Our target is IroE, a periplasmic esterase from Klebsiella.

Target sequence: MLIRKFYSAYPPKGRIFIAALVCAFYGINADAKPDMRPLGPNIADRGSAYYHFNVAYFDSLDGERHYKVWTAIPNAAPPAEGYPILYALDGNAVMDRVSDSLLAQLTQKTPPVIVAVGYQTTLPFDQNARAYDYRPTVKENSADSGRDSRKSGGSEAFRQLLQNTIVENVERGMKIDPRRRAIWGHSYGGLFIIDSWLASSRFRIYFSASPSLGRGNASLLDKMAEAKADAFSQKSLYLMEGAVATQRVSSTGAEETRGNVLQTVSLLKKKGVAVNWWPYPGLSHGEMFNASLQSALLKVADGTLRRRPAPAIR

Starting binder: MTLEGRLITARNPDSAFDSAHFQAREAAERGATRLRVPALIRGRRHTLTATIRPRRERGVYEIELR

Folding the sequences together gives this model.
Amino acid sequence: MLIRKFYSAYPPKGRIFIAALVCAFYGINADAKPDMRPLGPNIADRGSAYYHFNVAYFDSLDGERHYKVWTAIPNAAPPAEGYPILYALDGNAVMDRVSDSLLAQLTQKTPPVIVAVGYQTTLPFDQNARAYDYRPTVKENSADSGRDSRKSGGSEAFRQLLQNTIVENVERGMKIDPRRRAIWGHSYGGLFIIDSWLASSRFRIYFSASPSLGRGNASLLDKMAEAKADAFSQKSLYLMEGAVATQRVSSTGAEETRGNVLQTVSLLKKKGVAVNWWPYPGLSHGEMFNASLQSALLKVADGTLRRRPAPAIR
Amino acid sequence: MTLEGRLITARNPDSAFDSAHFQAREAAERGATRLRVPALIRGRRHTLTATIRPRRERGVYEIELR
């Protein structure tokens, strides 16, 4: 039998812990390095006047990844057709960003059920697990494998776990409107959203924030351009991008990718495919996490909105 | 107080120990001093037992997992 000793700390509420972690590498990719300090209590721990919370745990089929999933349920009764529902990737970080004031704002409309799909970690992200789960197979020897050495190729298996196991478990006993089942993801999660929108799935509303569509994912844009209105008539896609235009960044990569995305959106709209472009002027890649999450939740709560919702009141 | 954990399915022991450690952290916050975690590791049943000792600093625990 293996014996392992761990030293584990959970920060007290209202205290700031300083971790001396030096991260000495820099990539060329658009992804900013996230703050990886352990998370403290979140809204599910503190409670809400507007929502109540359940937690469920899952293992991947191969047993290599372990999930923690929060389900935030409105205290208000569901509509006649059932609740709208939004599944959010990177659930650990998501739960850290959900405030009671946001939940109050959602409750002024038709509050959605919120499902934060996270990992069994105290960190905001499980970098290796998400890099695998959120990406289709990336050609390992291409220059566009992105100096990211983390394993890819888990997106189909993760999509099946999400659709067949997690959805069934978390929705059990709730009245959910399947026409208003949405999913949101940022960065690699944004890539997963597009990959899922292209696939046959149980989601109808797709929110892709700052998807990592570098040169190694150009085939994804080609697949999007092949979408036909009748095959995609029951789904909608929102592409949410920071639209950073403030600095001279590598203009060949980032500007070319954005131009190709906008061209693809234009072509799809002409075909009658429900694709929407939502720019966020002045926001960085990292800032898009919270801004796009709030926009997605507000859009789901008020299905009549056709434009980017105003930011939540602080 | 001794709690019973949730079944872990894992392919390798390190993954099972990491998940059990996470459960032990959650149990410690509820006041547990022991946690018994069933695990299925490559199809074989195990019980991973966590011993939890609070430290002087509040919210800090020493966890021994075997």
């Amino acid at each position: 039998m293996l014996i392992r000793k761990f030293y584990s700390a959970y920060p007290p509420k209202g205290r700031i812990f300083i971790a001396a972690l030096v991260c000495a590498f820099y990539g060329i990719n658009a992804d900013a390095k996230p703050d990886m300090r352990p998370l403290g209590p979140n809204i599910a721990d503190r409670g809400s006047a507007y929502y109540h919370f359940n937690v469920a745990y899952f293992d991947s089929l191969d047993g290599e990844r372990h999930y923690k999933v929060w389900t935030a349920i409105p205290n208000a009764a569901p509509p006649a057709e059932g609740y709208p529902i939004l599944y959010a990737l990177d659930g650990n970080a998501v739960m850290d960003r959900v405030s009671d004031s946001l939940l109050a704002q959602l409750t002024q409309k038709t509050p959605p059920v919120i499902v934060a799909v996270g990992y069994q970690t105290t960190l905001p992200f499980d970098q290796n697990a998400r890099a695998y789960d959120y990406r289709p197979t990336v050609k390992e020897n291409s220059a566009d494998s992105g100096r990211d050495s983390r394993k890819s190729g888990g997106s189909e298996a993760f999509r099946q776990l999400l659709q067949n196991t997690i959805v069934e478990n978390v929705e059990r006993g709730m009245k959910i409107d399947p026409r208003r089942r949405a999913i949101w993801g940022h960065s690699y999660g944004g890539l997963f959203i597009i990959d899922s929108w292209l696939a046959s799935s149980r989601f109808r509303i797709y929110f892709s924030a700052s998807p990592s569509l570098g040169r190694g994912n150009a085939s994804l844009l080609d697949k999007m351009a092949e979408a036909k209105a009748d095959a995609f008539s029951q789904k909608s896609l929102y592409l949410m991008e920071g639209a950073v235009a403030t600095q001279r960044v590598s203009s060949t990569g980032a500007e070319e990718t954005r131009g190709n995305v906008l061209q693809t959106v234009s072509l799809l709209k002409k075909k009658g495919v429900a694709v929407n472009w939502w720019p966020y002027p002045g926001l960085s890649h990292g800032e898009m996490f919270n801004a796009s999450l709030q926009s997605a939740l507000l859009k789901v709560a008020d299905g009549t909105l056709r434009r980017r919702p105003a930011p939540a009141i602080r | 107080m001794t709690l019973e954990g949730r079944l872990i399915t894992a392919r390798n022991p390190d993954s099972a120990f990491d998940s059990a450690h996470f459960q032990a952290r959650e149990a410690a916050e509820r006041g547990a001093t022991r946690l018994r975690v069933p695990a299925l590791i490559r199809g074989r049943r195990h019980t991973l037992t966590a011993t939890i000792r609070p430290r002087r600093e509040r919210g800090v625990y020493e966890i021994e997992l075997r």

Every structure and binding effect I'll describe was computed, and none was measured.

## Position 14

We began with tryptophan in place of the binder's Asp14, a helix residue that formed a salt bridge with target Arg4. This mutation seemed to hurt predicted binding badly. No reliable pose emerged, perhaps because the bulky ring didn't fit. The starting binder remained our reference, the design to beat.

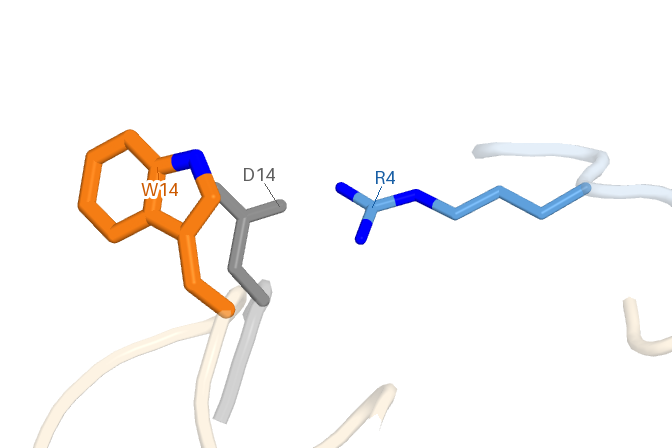
Tryptophan (orange) in place of Asp14 (gray), overlaid on the earlier pose, with target Arg4 (blue). In every panel, a dashed line is a polar contact in that particular model; the text follows the consensus of the predictions, so the two can differ.

## Position 11

Next came threonine in place of Arg11, a binder loop residue that only grazed target Asp62, Gly63 and Glu64. As I see it, this was a predicted gain for binding. The pose shifted, and threonine hydrogen-bonded to Glu64 and the backbone of Asp62. Its short side chain probably let the loop settle closer. This mutant became the reference.

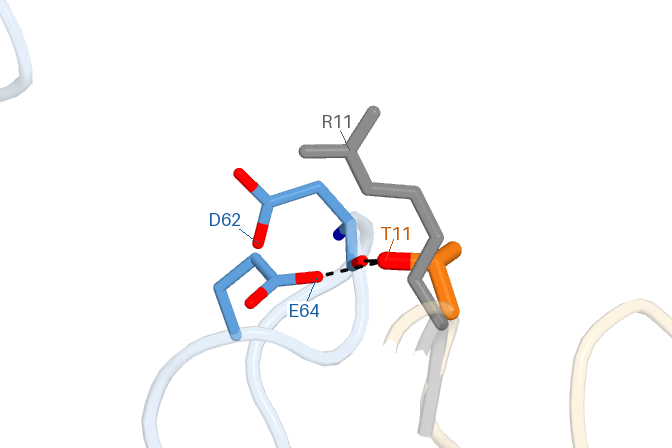
Threonine in place of Arg11, with target Asp62 and Glu64.

## Position 15

On the binder's helix, arginine went in place of Ser15, which hydrogen-bonded to target His66 and the backbone of Gly63. In our screen, this was predicted to weaken binding sharply. The mutant found no convincing pose; arginine was probably too long for the space.

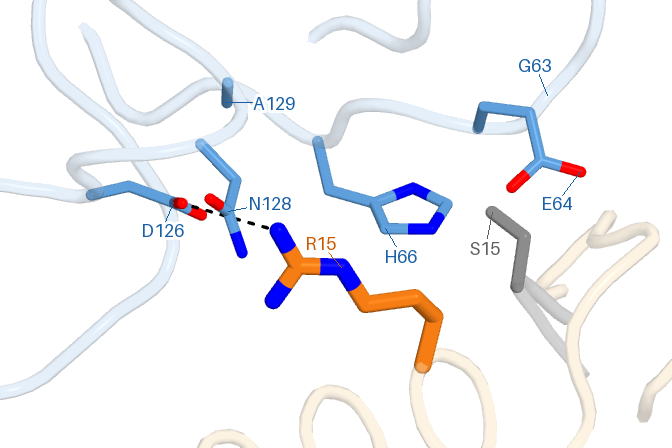
Arginine in place of Ser15, with target Gly63, Glu64 and His66.

## Position 9

Now consider isoleucine in place of Thr9, a binder strand residue with a backbone hydrogen bond to target Asp59. With it, the modelled binder plausibly bound far better. The pose shifted, and isoleucine lay against target Phe58 and Asn169, while its backbone and that of binder Leu7 paired with target Tyr57. Binder Arg6 and Ile8 gained packing, although Thr11, Ser19 and His21 gave up contacts. I suspect the hydrophobic, strand-favoring side chain helped the strands join edge to edge. The new reference carried both Ile9 and Thr11.

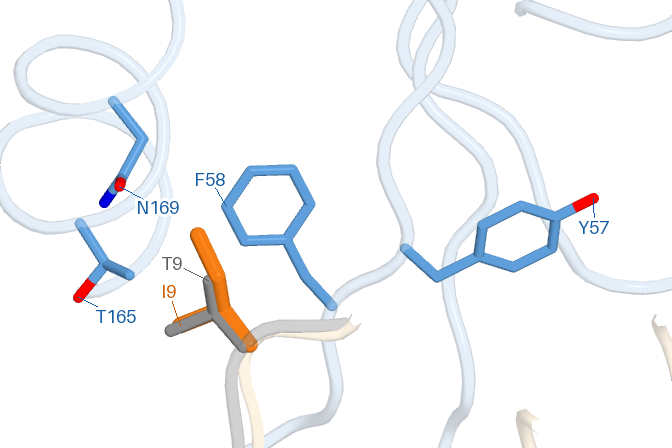
Isoleucine in place of Thr9, the old binder overlaid on the new pose, with target Tyr57, Phe58, Thr165 and Asn169.

## Position 18

Then came arginine in place of Asp18, which leaned from the binder's helix onto target His66. The model suggested that affinity stayed about where it was. Arginine kept that contact, so charge apparently mattered little here. Asp18 stayed.

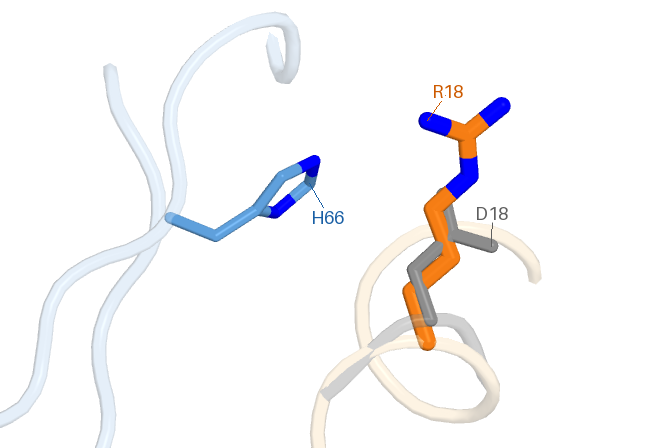
Arginine in place of Asp18, with target His66.

## Position 61

On another binder strand, threonine went in place of Tyr61, which just brushed target Ser8. This seemed hardly to matter for predicted binding. Threonine paired backbones with Ser8, and the binder added contacts with target Phe6 and Tyr10. Those gains didn't explain the flat result, and the reference stood.

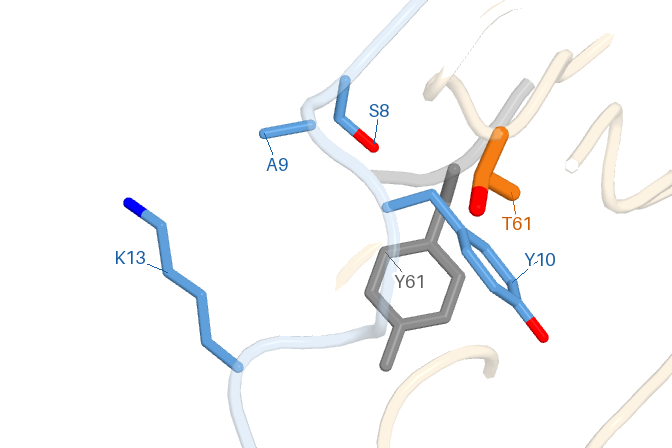
Threonine in place of Tyr61, with target Ser8, Ala9, Tyr10 and Lys13.

## Position 26

What about tyrosine in place of Glu26? This binder helix residue hydrogen-bonded to target Tyr57 and formed a salt bridge with Lys68. I read the prediction as a loss for binding. Tyrosine instead hydrogen-bonded to target Asp45, probably a poor exchange for the charge pair.

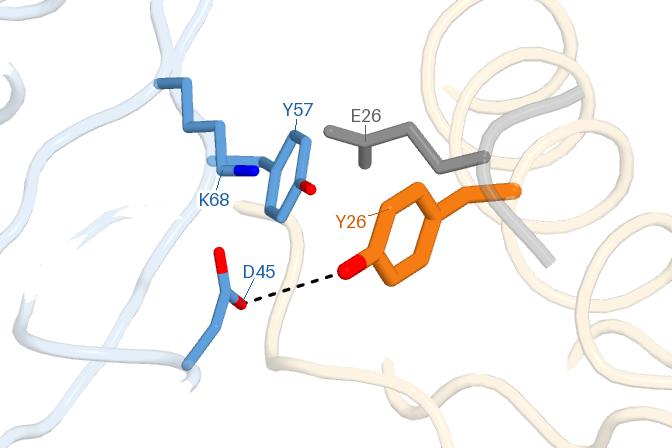
Tyrosine in place of Glu26, with target Asp45, Tyr57 and Lys68.

## Position 21

The next mutant had glutamine in place of His21, a binder helix residue with no lasting target contact. Our screen predicted essentially unchanged binding. Glutamine touched target Phe6, and neighbors reached target Arg4 and Ser8, but binder Glu26 lost its hydrogen bond to Tyr57. These changes may have cancelled out, and His21 stayed.

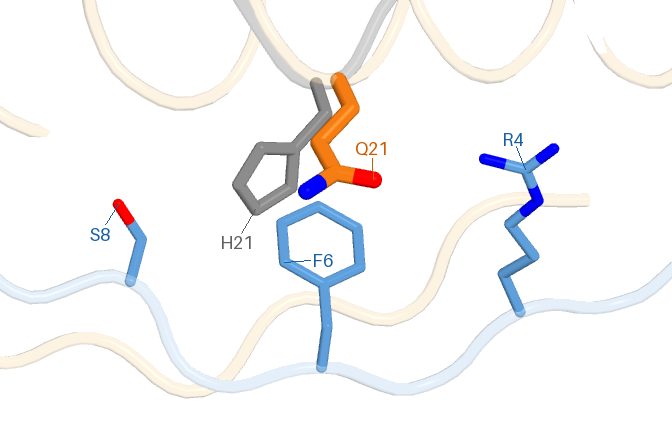
Glutamine in place of His21, with target Arg4, Phe6 and Ser8.

## Position 17

One helical turn away, isoleucine went in place of the binder's Phe17, which lay across target Leu2, Ile3 and Arg4. With this mutation, the modelled binder plausibly bound worse. Isoleucine reached only Ile3, and a new backbone bond between binder Ile9 and target Asp59 didn't compensate. The broad ring probably covered this loop better.

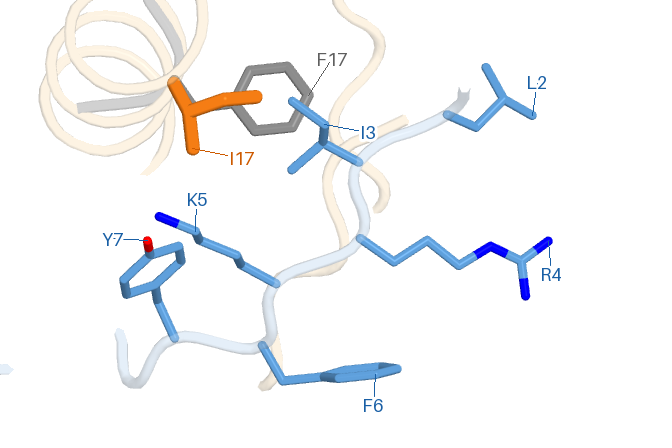
Isoleucine in place of Phe17, with target Leu2 through Tyr7.

## Position 22

Take valine in place of Phe22, whose ring extended from the binder's helix to target Tyr57, Gln120 and Thr121. The model put affinity far lower than before. It gave no dependable pose; valine was presumably too short to span that patch.

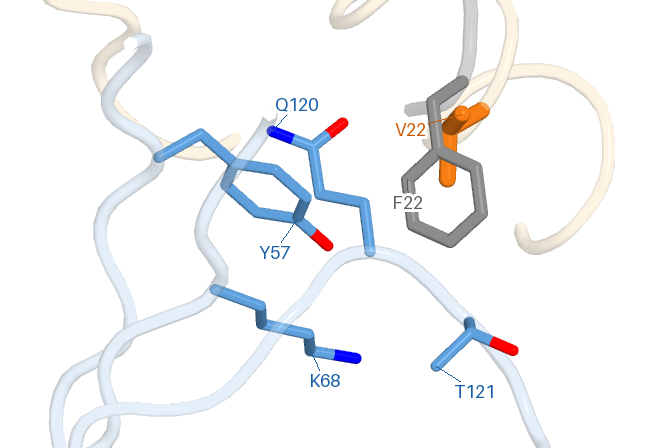
Valine in place of Phe22, with target Tyr57, Lys68, Gln120 and Thr121.

## Position 11 again

In the binder's loop, glycine went in place of Thr11, which by now rested against target Asp59 and Leu61 and hydrogen-bonded to Asp59 through both backbone and side chain. This appeared to cost a great deal of predicted binding. Of those contacts, only the backbone bond survived, though binder His21 picked up target Tyr10. Glycine likely left a gap and loosened the loop.

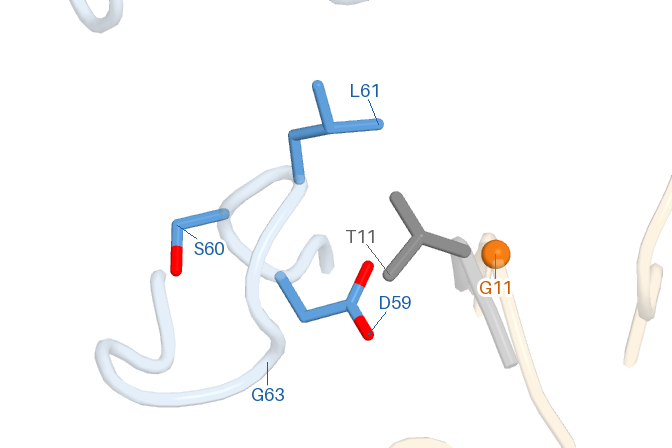
Glycine in place of Thr11, with target Asp59, Ser60, Leu61 and Gly63.

## Position 10

Next door came leucine in place of Ala10, a binder strand residue that scarcely met target Asp59. To my eye, the prediction was a heavy loss for binding. No trustworthy pose remained. Alanine's slight contact didn't explain this, but there may have been no room for leucine.

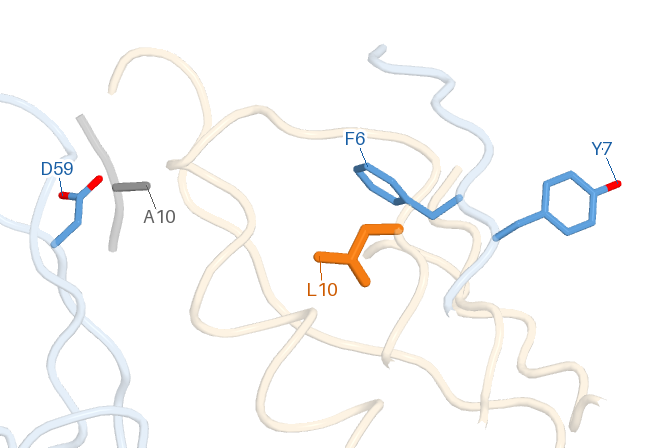
Leucine in place of Ala10, overlaid on the earlier pose, with target Phe6, Tyr7 and Asp59.

## Position 15 again

Here the binder had glutamine in place of Ser15, which now sat against target Asp59 and hydrogen-bonded to it and to His66. The screen predicted much weaker binding. As with arginine, there was no clear pose, suggesting that a polar group also had to be small to serve here.

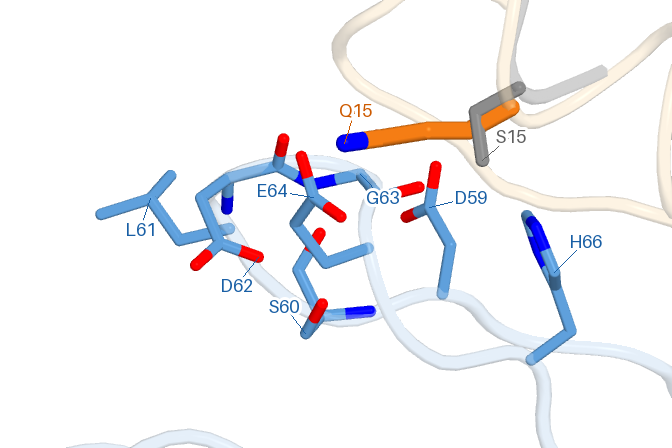
Glutamine in place of Ser15, overlaid on the earlier pose, with target Asp59 through Glu64 and His66.

## Position 19

Further along the binder's helix, phenylalanine went in place of Ser19, which hydrogen-bonded to target Gln120. With that change, the binder was expected to bind far worse. It couldn't be placed with any certainty. The ring lacked serine's hydroxyl and probably crowded the target.

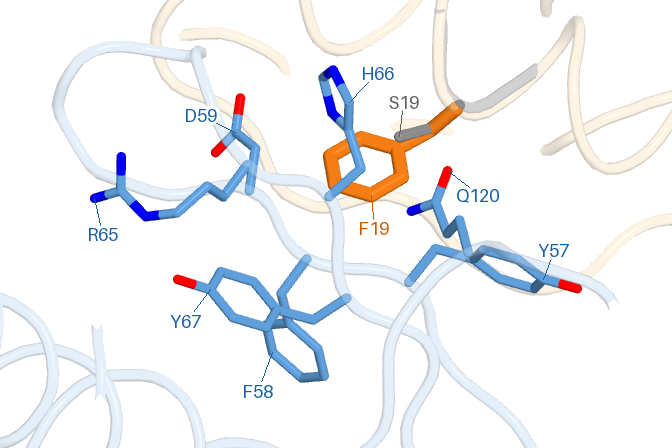
Phenylalanine in place of Ser19, overlaid on the earlier pose, with target Tyr57, His66 and Gln120.

## Position 22, aspartate

Now take aspartate in place of the binder's Phe22, the ring against target Tyr57, Gln120 and Thr121. The model suggested a steep drop in affinity. No credible pose appeared, perhaps because a short, charged side chain offered little packing and was costly to bury.

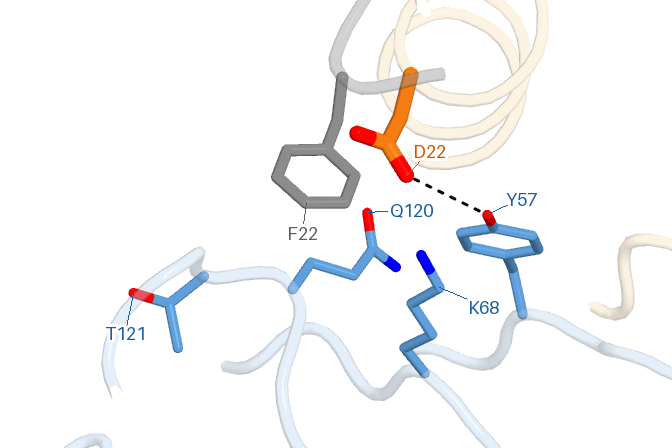
Aspartate in place of Phe22, with target Tyr57, Lys68, Gln120 and Thr121.

## Position 22, asparagine

Facing that same patch, another mutant had uncharged asparagine in place of Phe22. This too seemed very damaging to predicted binding. Asparagine hydrogen-bonded to target Gln120 but lost the ring's packing. Elsewhere, binder Ile9 and Ser15 gained contacts, though Ser15 lost its bond to target His66. With valine, aspartate and asparagine all faring badly, the missing ring was the likeliest common cause.

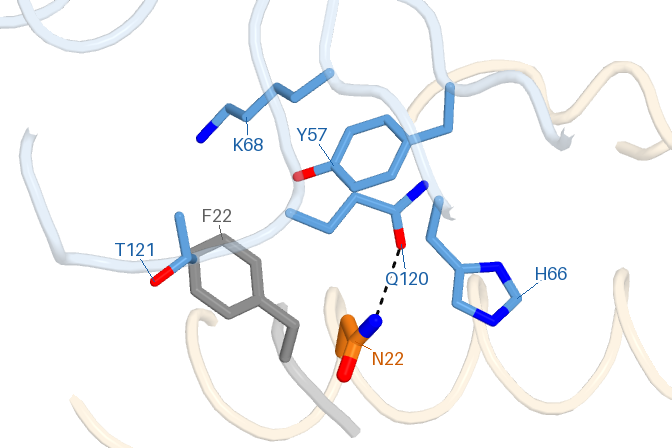
Asparagine in place of Phe22, with target Tyr57, His66, Gln120 and Thr121.

## Position 14 again

Then came threonine in place of the binder's Asp14, which no longer had a steady target partner. I'd call this a non-event for predicted binding. Threonine found no partner either, although binder Ile9 gained a backbone bond to target Asp59. In this pose a small replacement was apparently tolerated, and the reference stood.

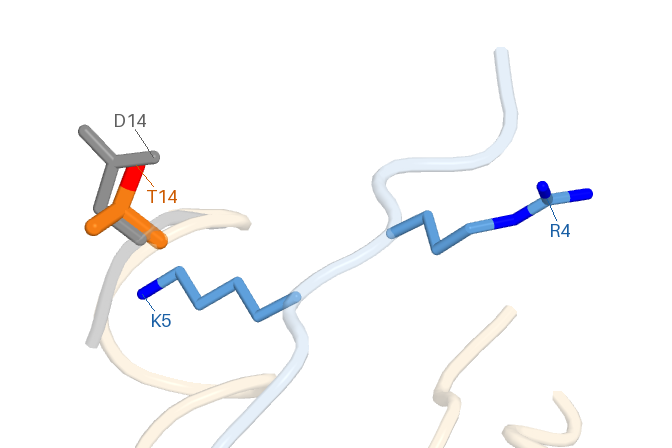
Threonine in place of Asp14, with target Arg4 and Lys5.

## What the predictions favored

The best design carried isoleucine in place of Thr9 and threonine in place of Arg11, and was predicted to bind far better than the start, with a confidently modelled interface.

Its sequence: MTLEGRLIIATNPDSAFDSAHFQAREAAERGATRLRVPALIRGRRHTLTATIRPRRERGVYEIELR

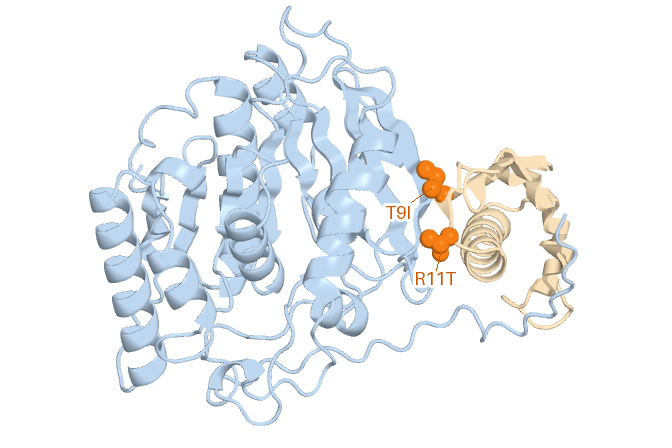
The final complex, with the target pale blue, the binder pale orange, and the Ile9 and Thr11 side chains as orange spheres.

So what did IroE want? The predictions favored a binder strand paired with target Tyr57, with hydrophobic Ile9 against target Phe58 and Asn169, followed by Thr11 offering a compact hydroxyl to target Asp59. On the binder's helix, they favored aromatic rings at 17 and especially 22, small polar serines at 15 and 19, and a negative charge at 26 facing target Lys68.

They argued against bulk at binder positions 10, 14, 15 and 19, glycine at 11, and giving up either phenylalanine. Extra contacts from mutations at 21 and 61 brought no clear predicted benefit.